Our target is an antibiotic biosynthesis monooxygenase family protein from Caulobacteraceae, possibly just one domain of it: MTTPVLEIAEFRTTGETSDFVAAAEAITPWLAAQPGFRARRLAQIEEGAWIDCVEWDDMESAKSAADRIMETDTAASFMARIDFSSLTMRHARIVISR

Our starting binder is a nanobody, numbered sequentially rather than by an antibody scheme: QVQLQESGGGLVQPGGSLRLSCAASGFTLSKQWMYWVRQAPEKGLEWVSVITPKRGIAYYADSVKGRFTVSRDNAKNTLYLQMNSLKPEDAAQYYCAKPPKQEAYNLFGVRGQGTQVTVSS

This is the structural model for those sequences.
Amino acid sequence: MTTPVLEIAEFRTTGETSDFVAAAEAITPWLAAQPGFRARRLAQIEEGAWIDCVEWDDMESAKSAADRIMETDTAASFMARIDFSSLTMRHARIVISR
Amino acid sequence: QVQLQESGGGLVQPGGSLRLSCAASGFTLSKQWMYWVRQAPEKGLEWVSVITPKRGIAYYADSVKGRFTVSRDNAKNTLYLQMNSLKPEDAAQYYCAKPPKQEAYNLFGVRGQGTQVTVSS
Repeated sequence: MTTPVLEIAEFRTTGETSDFVAAAEAITPWLAAQPGFRARRLAQIEEGAWIDCVEWDDMESAKSAADRIMETDTAASFMARIDFSSLTMRHARIVISR
Repeated sequence: QVQLQESGGGLVQPGGSLRLSCAASGFTLSKQWMYWVRQAPEKGLEWVSVITPKRGIAYYADSVKGRFTVSRDNAKNTLYLQMNSLKPEDAAQYYCAKPPKQEAYNLFGVRGQGTQVTVSS
């Protein structure tokens, strides 16, 4: 049995919000094609601060997708706008889903 | 096995230049997001720059933008950091880095031993 997981990234960005959102949306086709992808929610905490939450079928799906994205330029525009010193990322098992 | 070896550090005066090298083995540099990071004594790792796979597009921390340039030589499987207009606050141990397999959250977890950059008059 596998348990769905959330992949949660929190970070600050530079540059214009509309440019960042466009770059973030451009990843959607790639994410949707990944085995085990369920959903993505990108939310703004405050100006220049974000949480990007991706739901996966299981931890293996999340980890495999993370490896693949690190081997391609697909997310280059999106990642160009992230202050990597501000980035945190973690995974959480989904115990209640309604 | 994945290995990274940094070199090219040294002592330089403020305003001077250095070029760091990062020799990679066990994987192809141009197929990975690669980072330069640095650590001053008793401080955490600070991100300096990143270069994307395939196209090799480079991005920089604000503190080094316009002064540092990352590049790579695919034939030598080697990453470079050209550092110009060095300041005392740039003094640190410099590492090239990448995430370990299946630990993408640990962006800088695979590093070499580093190379020391000292900036003093």

The site is largely helical, running from the target's Ala66 to Phe84, with Leu87 and Met89 alongside. From the nanobody, CDR1 lies against the target's Met70 and Met79, CDR2 meets its Asp73, and CDR3 reaches from its Asp67 across to Met89. Every structure and every effect on binding here is inferred by computation, not observed in an experiment. All mutations are in the binder, and each candidate is built on and compared with the baseline, the best design up to that point.

We begin with Arg55Ser in CDR2, and Lys101Thr and Ala104Lys in CDR3. Arg55 forms a salt bridge and a backbone hydrogen bond with target Asp73, while Lys101 grazes target Asp67 and Ala104 rests on target Ala66. Predicted affinity decreases sharply. The candidate cannot be placed reliably on the target, so we have no new contacts to read, though the missing charge pair is a plausible cause.

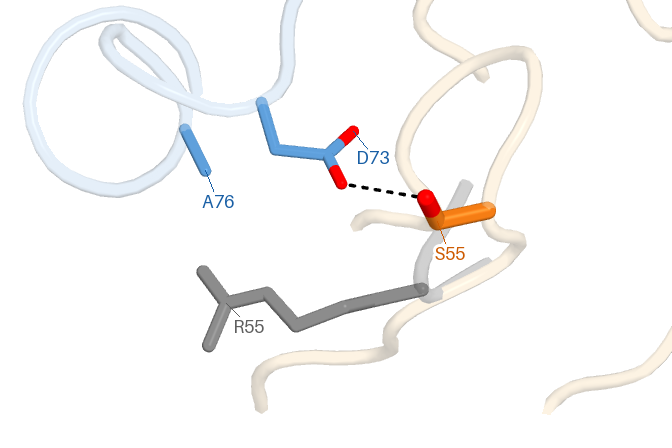
Arg55Ser is shown near target Asp73 and Ala76, with the old side chain in gray, the new one in orange and the target's residues in blue. Each close-up shows one of several predicted models, with close polar atoms joined by dashes; the text counts only contacts that most of the models share.

Next come Tyr35Asp in CDR1 and Pro53Val in CDR2. Tyr35 leans on the target's Phe84, and Pro53 on its Glu71 and Thr72. The pair scores far below the baseline, with no dependable binding geometry. A charge beside a phenyl ring could be costly, as could a looser CDR2.

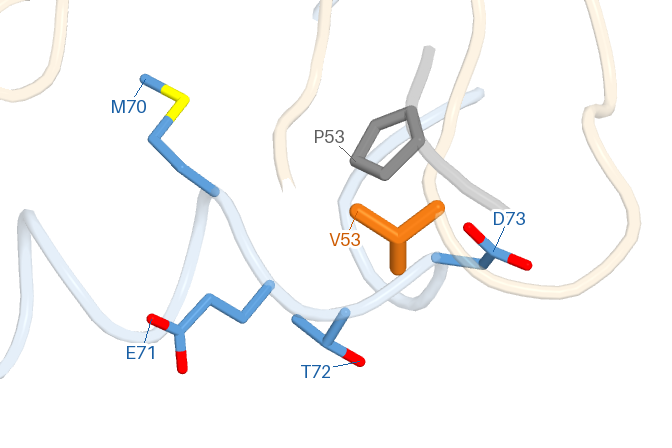
Pro53Val appears beside the target segment from Met70 to Asp73.

Pro53Gly changes only that proline, removing the ring that sits against target Glu71 and Thr72. The result is a predicted loss, and the placement is uncertain. Glycine offers no side chain and frees the backbone, so proline probably supplies packing, loop shape or both.

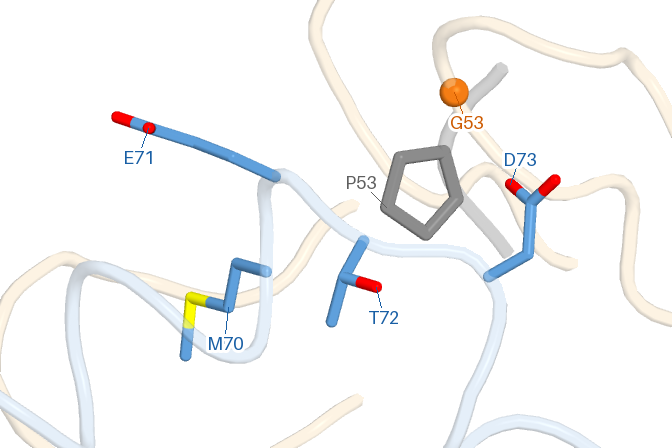
Pro53Gly is drawn with target Met70, Glu71, Thr72 and Asp73.

Now take Thr52Asn with Pro53Lys, changing the same proline and a neighbor that skims target Asp73 and Ala76. This combination is predicted to destabilize the complex greatly, and no clear arrangement emerges. Losing the proline likely contributes, although we cannot separate the two mutations.

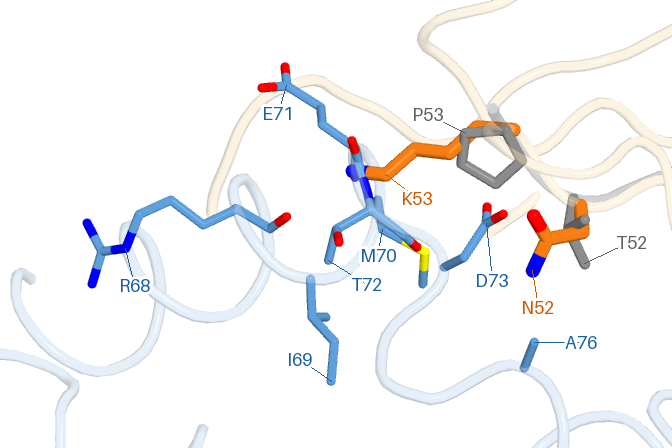
Pro53Lys and Thr52Asn are laid onto the baseline's pose, near target Arg68 through Asp73 and Ala76.

Over in CDR3, Pro100Asn replaces a residue with no lasting contact to the target. The predicted loss is large, and the binder's position becomes unclear. Contacts do not explain this; perhaps the proline holds the loop in a shape its neighbors need.

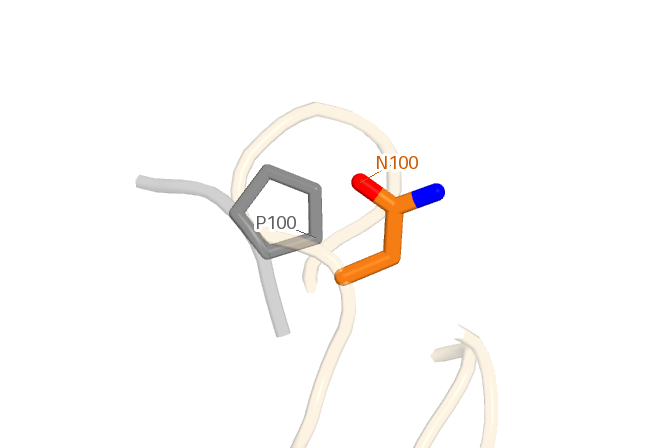
Pro100Asn is shown with no target residue close enough to draw.

Further along that loop, Tyr105Asn exchanges a ring lying on target Met89 for a short amide. It scores far below the baseline and yields no trustworthy model of the complex. We can infer that a small polar group is a poor partner for this greasy part of the target.

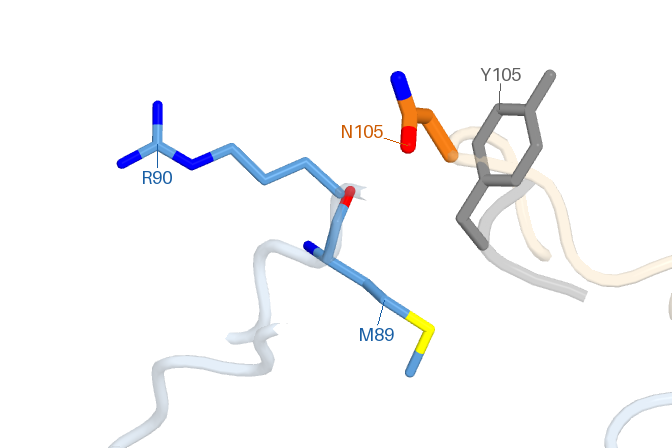
Tyr105Asn is overlaid on the baseline's pose beside target Met89 and Arg90.

Back in CDR2, Pro53Glu comes with Tyr59Phe. The proline contacts target Glu71 and Thr72, and the tyrosine contacts target Ala80. Predicted affinity decreases steeply, leaving the binder's orientation unresolved. Beyond the loss of proline, a glutamate may be repelled by the target's Glu71 and Asp73.

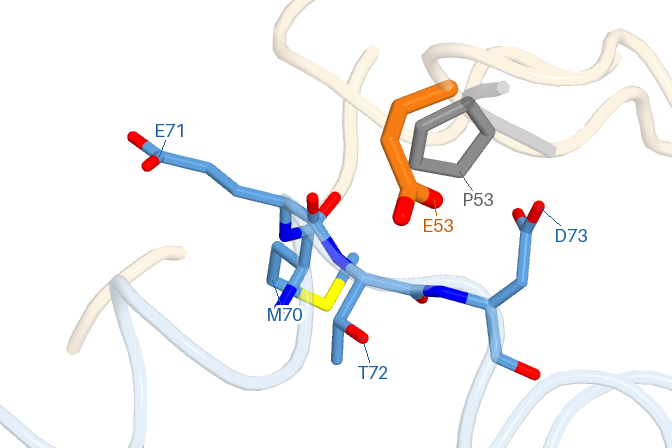
Pro53Glu is seen alongside target Met70 through Asp73.

Consider Lys31Arg, Gln32Met and Trp33Leu in CDR1. The first two positions only brush target Met70 and Glu71. Trp33 nestles among the target's Met70, Ala75, Ala76 and Met79, and hydrogen-bonds to its backbone at Ile69, Met70 and Thr72. In silico, this candidate underperforms badly and finds no convincing fit. Suspicion falls on position 33, since a leucine side chain has neither the indole's breadth nor its hydrogen-bond donor.

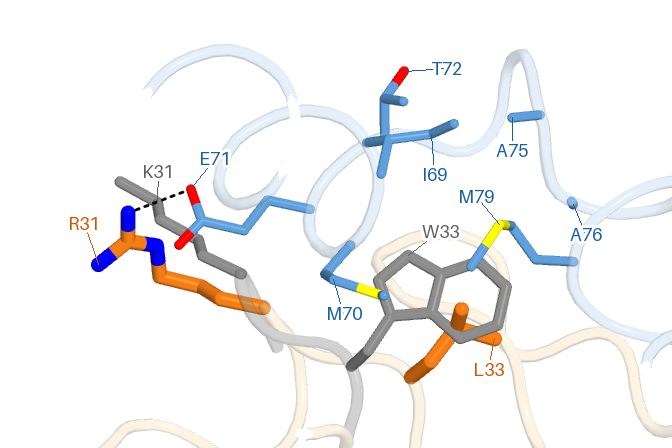
Trp33Leu and Lys31Arg are shown with target Ile69 through Thr72, Ala75, Ala76 and Met79.

Tyr35His, Val50Glu and Tyr105Ser place one mutation in each CDR. Tyr35 lies against target Phe84, Val50 just reaches that same ring, and Tyr105 meets target Met89. We get a large predicted loss and no settled pose. All three put more polar groups beside hydrophobic target residues, which may be the shared problem.

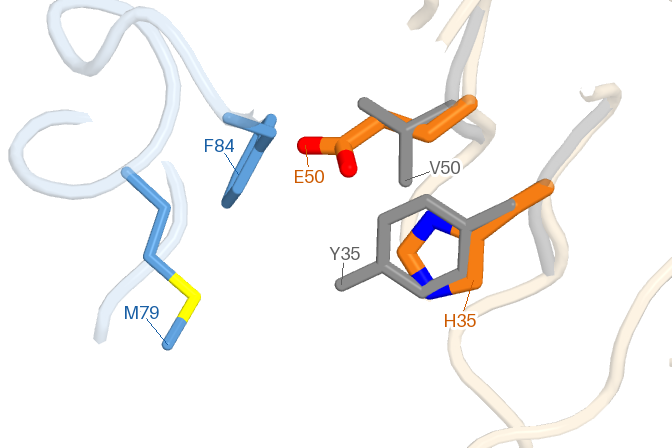
Tyr35His and Val50Glu are laid onto the baseline's pose beside target Met79 and Phe84.

Another candidate combines Trp33Tyr, Arg55Leu and Leu107Val. It alters the tryptophan against target Met70, the salt bridge to target Asp73, and a CDR3 leucine touching target Phe84 and Leu87. It scores below the baseline, with no reliable contacts to inspect. Smaller side chains and a lost charge could each play a part.

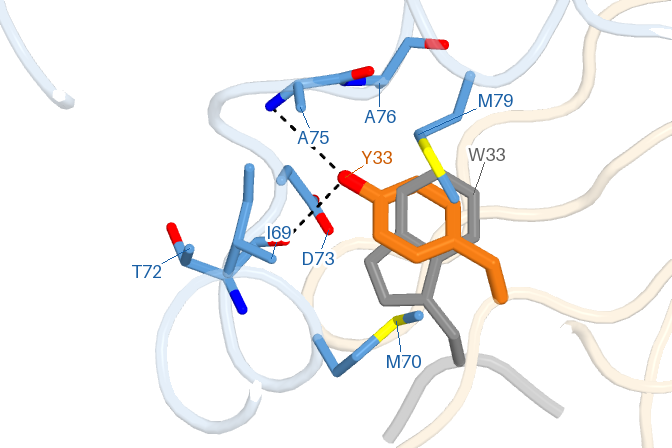
Trp33Tyr appears among target residues including Ile69, Met70, Thr72 and Met79.

What about Trp33Phe, Ala104Met and Tyr105Phe? The original residues lie against the target's Met70 region, Ala66 and Met89, respectively. Together the mutations are predicted to destabilize the complex, and its geometry is doubtful, so the starting nanobody remains our baseline. Both aromatic side chains lose their polar groups and methionine adds bulk, any of which might matter.

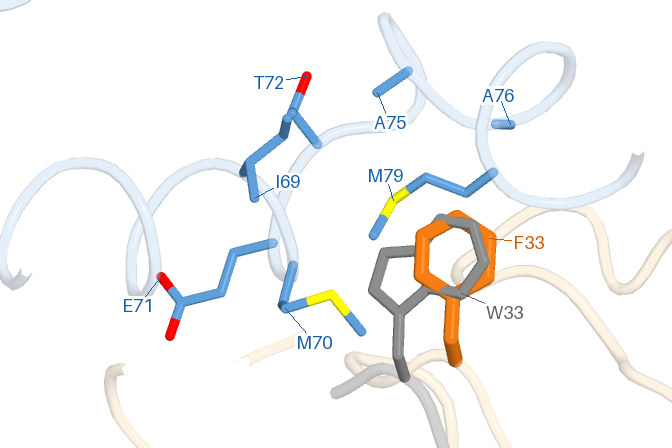
Trp33Phe is drawn near target Ile69 through Thr72, Ala75, Ala76 and Met79.

We turn to Glu103Asn with Tyr105Trp, both in CDR3. Glu103 makes only glancing contact with target Asp67, and Tyr105 sits on target Met89. Predicted affinity increases, and this becomes the baseline.

Trp105 keeps the contact with target Met89, reaches the target's Ala9, Phe11, Phe78, Met79, Ile82 and Leu87, and hydrogen-bonds to its Glu7. Asn103 merely skims the surface. Elsewhere, the binder's Trp33 trades its hydrogen bond to target Ile69 for packing, its Trp47 and Thr52 gain contacts, and its Tyr35 and Leu107 stop packing against target Phe84 and Leu87, respectively. An indole filling a hydrophobic pocket between helix and strands is the likeliest explanation, though removing a negative charge near target Asp67 may also help.

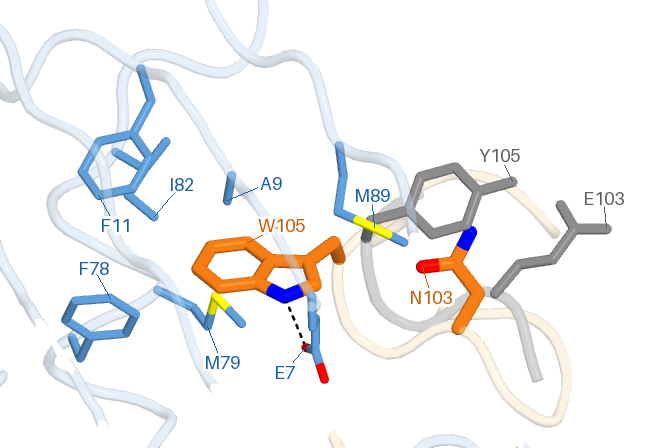
Tyr105Trp and Glu103Asn are shown with the old binder laid onto the new pose, near target Glu7, Phe11, Phe78 and Met89.

In CDR2, Val50Tyr enlarges a side chain that now only grazes target Ala80. The candidate outperforms the baseline in silico, and we carry it forward. Tyr50 settles against target Ala76. The binder's Trp33 regains its hydrogen bond to target Ile69, while Tyr59 slips off target Ser77. In this setting, the ring may span a gap that valine leaves open.

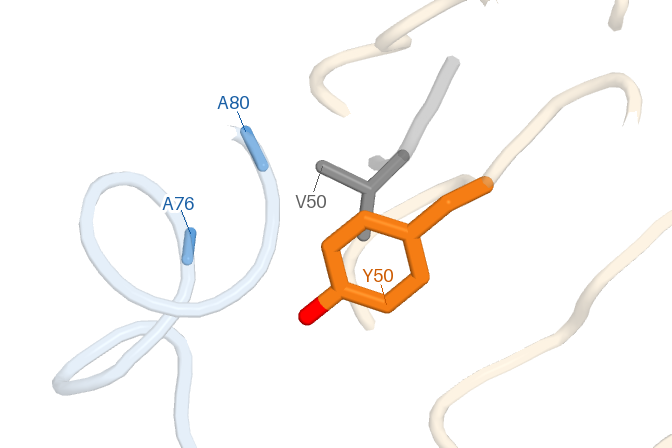
Val50Tyr is seen next to target Ala76 and Ala80.

Now consider Lys31Leu, Pro53Gln and Gln102Tyr. Lys31 brushes target Met70 and Glu71, and Pro53 rests on target Glu71 and Thr72. Gln102, in CDR3, lies along target Lys63 and makes a backbone hydrogen bond to target Asp67. Predicted affinity decreases markedly, with no credible placement. We cannot isolate a cause, but the result agrees with the other replacements of Pro53.

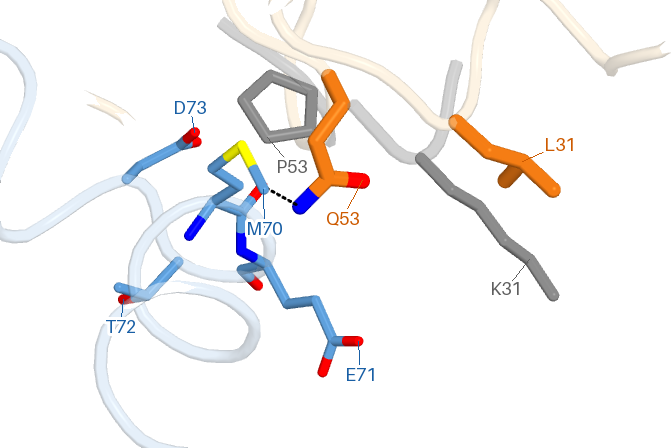
Pro53Gln and Lys31Leu appear beside target Met70 through Asp73.

Gly56Asp, Tyr59Leu and Lys101Thr come as a set. Gly56, in CDR2, has no consistent partner, Tyr59 now leans on target Ala76, and Lys101 lightly touches target Asp67 and Met70. The set scores far below the baseline, and the complex is poorly defined. Losing a ring against the helix, or adding an acid near an acidic surface, could be responsible.

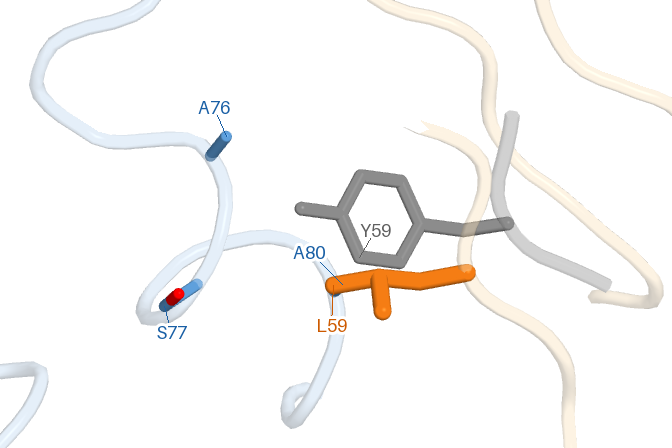
Tyr59Leu is drawn with target Ala76, Ser77 and Ala80.

Leu107Pro replaces the CDR3 leucine that currently contacts target Met79 and Phe84. It is a predicted loss, so the baseline stands. Pro107 keeps no regular contact with the target. The binder's Trp33 gains target Ala76 but loses both packing and a hydrogen bond at target Ile69, while Tyr50 picks up a hydrogen bond to the backbone of target Ala80. Apparently the new contacts do not repay those given up.

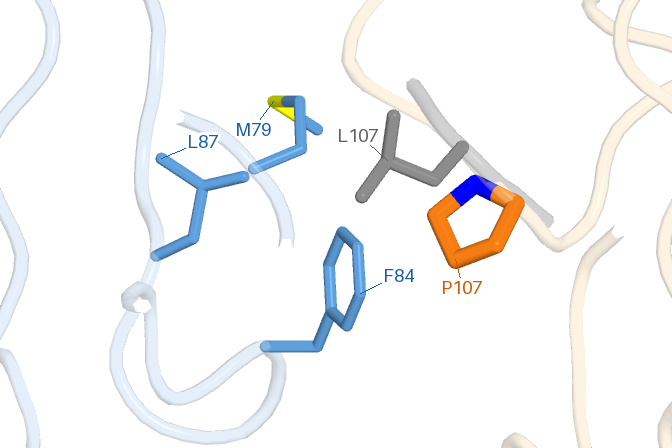
Leu107Pro is shown near target Met79, Phe84 and Leu87.

Next we have Thr52Tyr, Gln102Arg and Phe108Met. Thr52 hydrogen-bonds to target Asp73, Gln102 meets target Lys63 and Asp67, and Phe108, in CDR3, lies against target Phe84. The trio is predicted to destabilize the complex severely, and we cannot say where the binder sits. Tyrosine may crowd the target's aspartate, arginine may be repelled by its lysine, and methionine gives up an aromatic pairing.

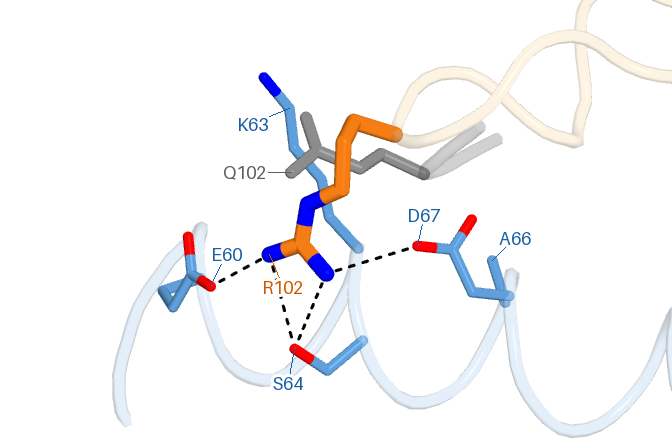
Gln102Arg appears with target Glu60, Lys63, Ser64, Ala66 and Asp67.

Take Tyr35Asn, Lys101Pro and Leu107Pro together. Tyr35 now only skims target Met79, Lys101 grazes target Asp67 and Met70, and Leu107 presses on target Met79 and Phe84. This is a predicted gain, and all three join the baseline.

Asn35 has no persistent contact and Pro101 just brushes target Asp67, but Pro107 now reaches target Phe84. The binder's Tyr50 adds packing against target Met79 and a hydrogen bond to the backbone of target Ala80, while Trp33 shifts as it does with Leu107Pro alone. Since that single mutation underperforms, its companions evidently matter. Perhaps a smaller residue at 35 makes room, or Pro101 sets the loop in a more suitable shape.

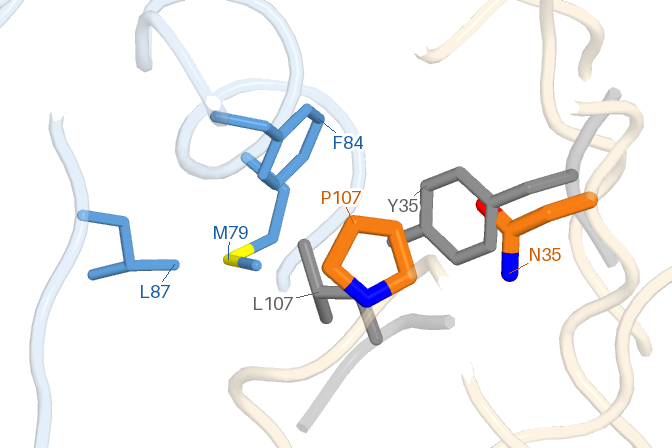
Leu107Pro and Tyr35Asn are drawn beside target Met79, Phe84 and Leu87.

Tyr50Val puts valine back in CDR2. The tyrosine here contacts target Met79 and Ala80 and hydrogen-bonds to the target backbone at Ala76 and Ala80. The mutation is predicted to stabilize the complex, and we keep it. Val50 only grazes target Ala76, the binder's framework Trp47 gains packing against target Ala80, and its Lys54 leaves target Thr72. Contacts alone do not explain the gain. Because the opposite swap helps earlier, the preferred size at 50 probably depends on the surrounding binder residues.

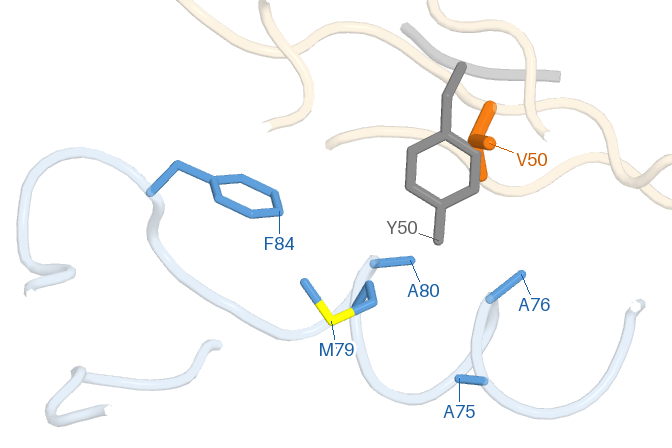
Tyr50Val is shown with target Ala75, Ala76, Met79, Ala80 and Phe84.

That candidate is our best overall. It carries Tyr35Asn, Lys101Pro, Glu103Asn, Tyr105Trp and Leu107Pro, scores far above the starting nanobody, and has a confidently predicted interface. Its sequence is: QVQLQESGGGLVQPGGSLRLSCAASGFTLSKQWMNWVRQAPEKGLEWVSVITPKRGIAYYADSVKGRFTVSRDNAKNTLYLQMNSLKPEDAAQYYCAKPPPQNAWNPFGVRGQGTQVTVSS

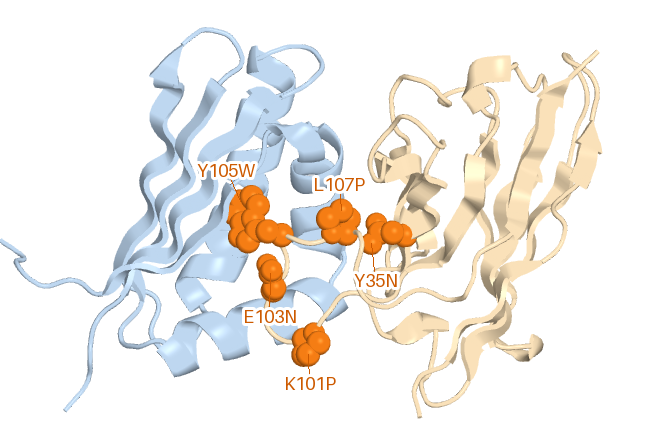
The whole final complex is shown with the target in pale blue, the binder in pale orange and the side chains that differ from the start as orange spheres.

So what does this target want from a binder? The predictions favor two tryptophans. Trp33 lies between target Met70 and Met79 and hydrogen-bonds to the nearby backbone, while Trp105 fills the hydrophobic pocket around target Phe11, Phe78 and Met89 and reaches target Glu7. In CDR2, they favor a rigid Pro53, with a small hydrogen-bonding Thr52 and a positive Arg55 meeting target Asp73, and an aromatic Tyr59 along the helix. In CDR3, they favor a proline-rich loop that retains Pro100, with Gln102 beside target Lys63 and Asp67. Target Phe84 is covered by the binder's nonpolar Trp47, Pro107 and Phe108.

The predictions argue against replacing Pro53 or Pro100, or putting a small polar residue at 105. Less certainly, since these mutations come in groups, they disfavor shrinking Trp33, removing the charge at 55, or adding acids at 35, 50, 53 or 56. At positions 50 and 107, the favored side chain appears to depend on its neighbors, so those choices are best judged in combination.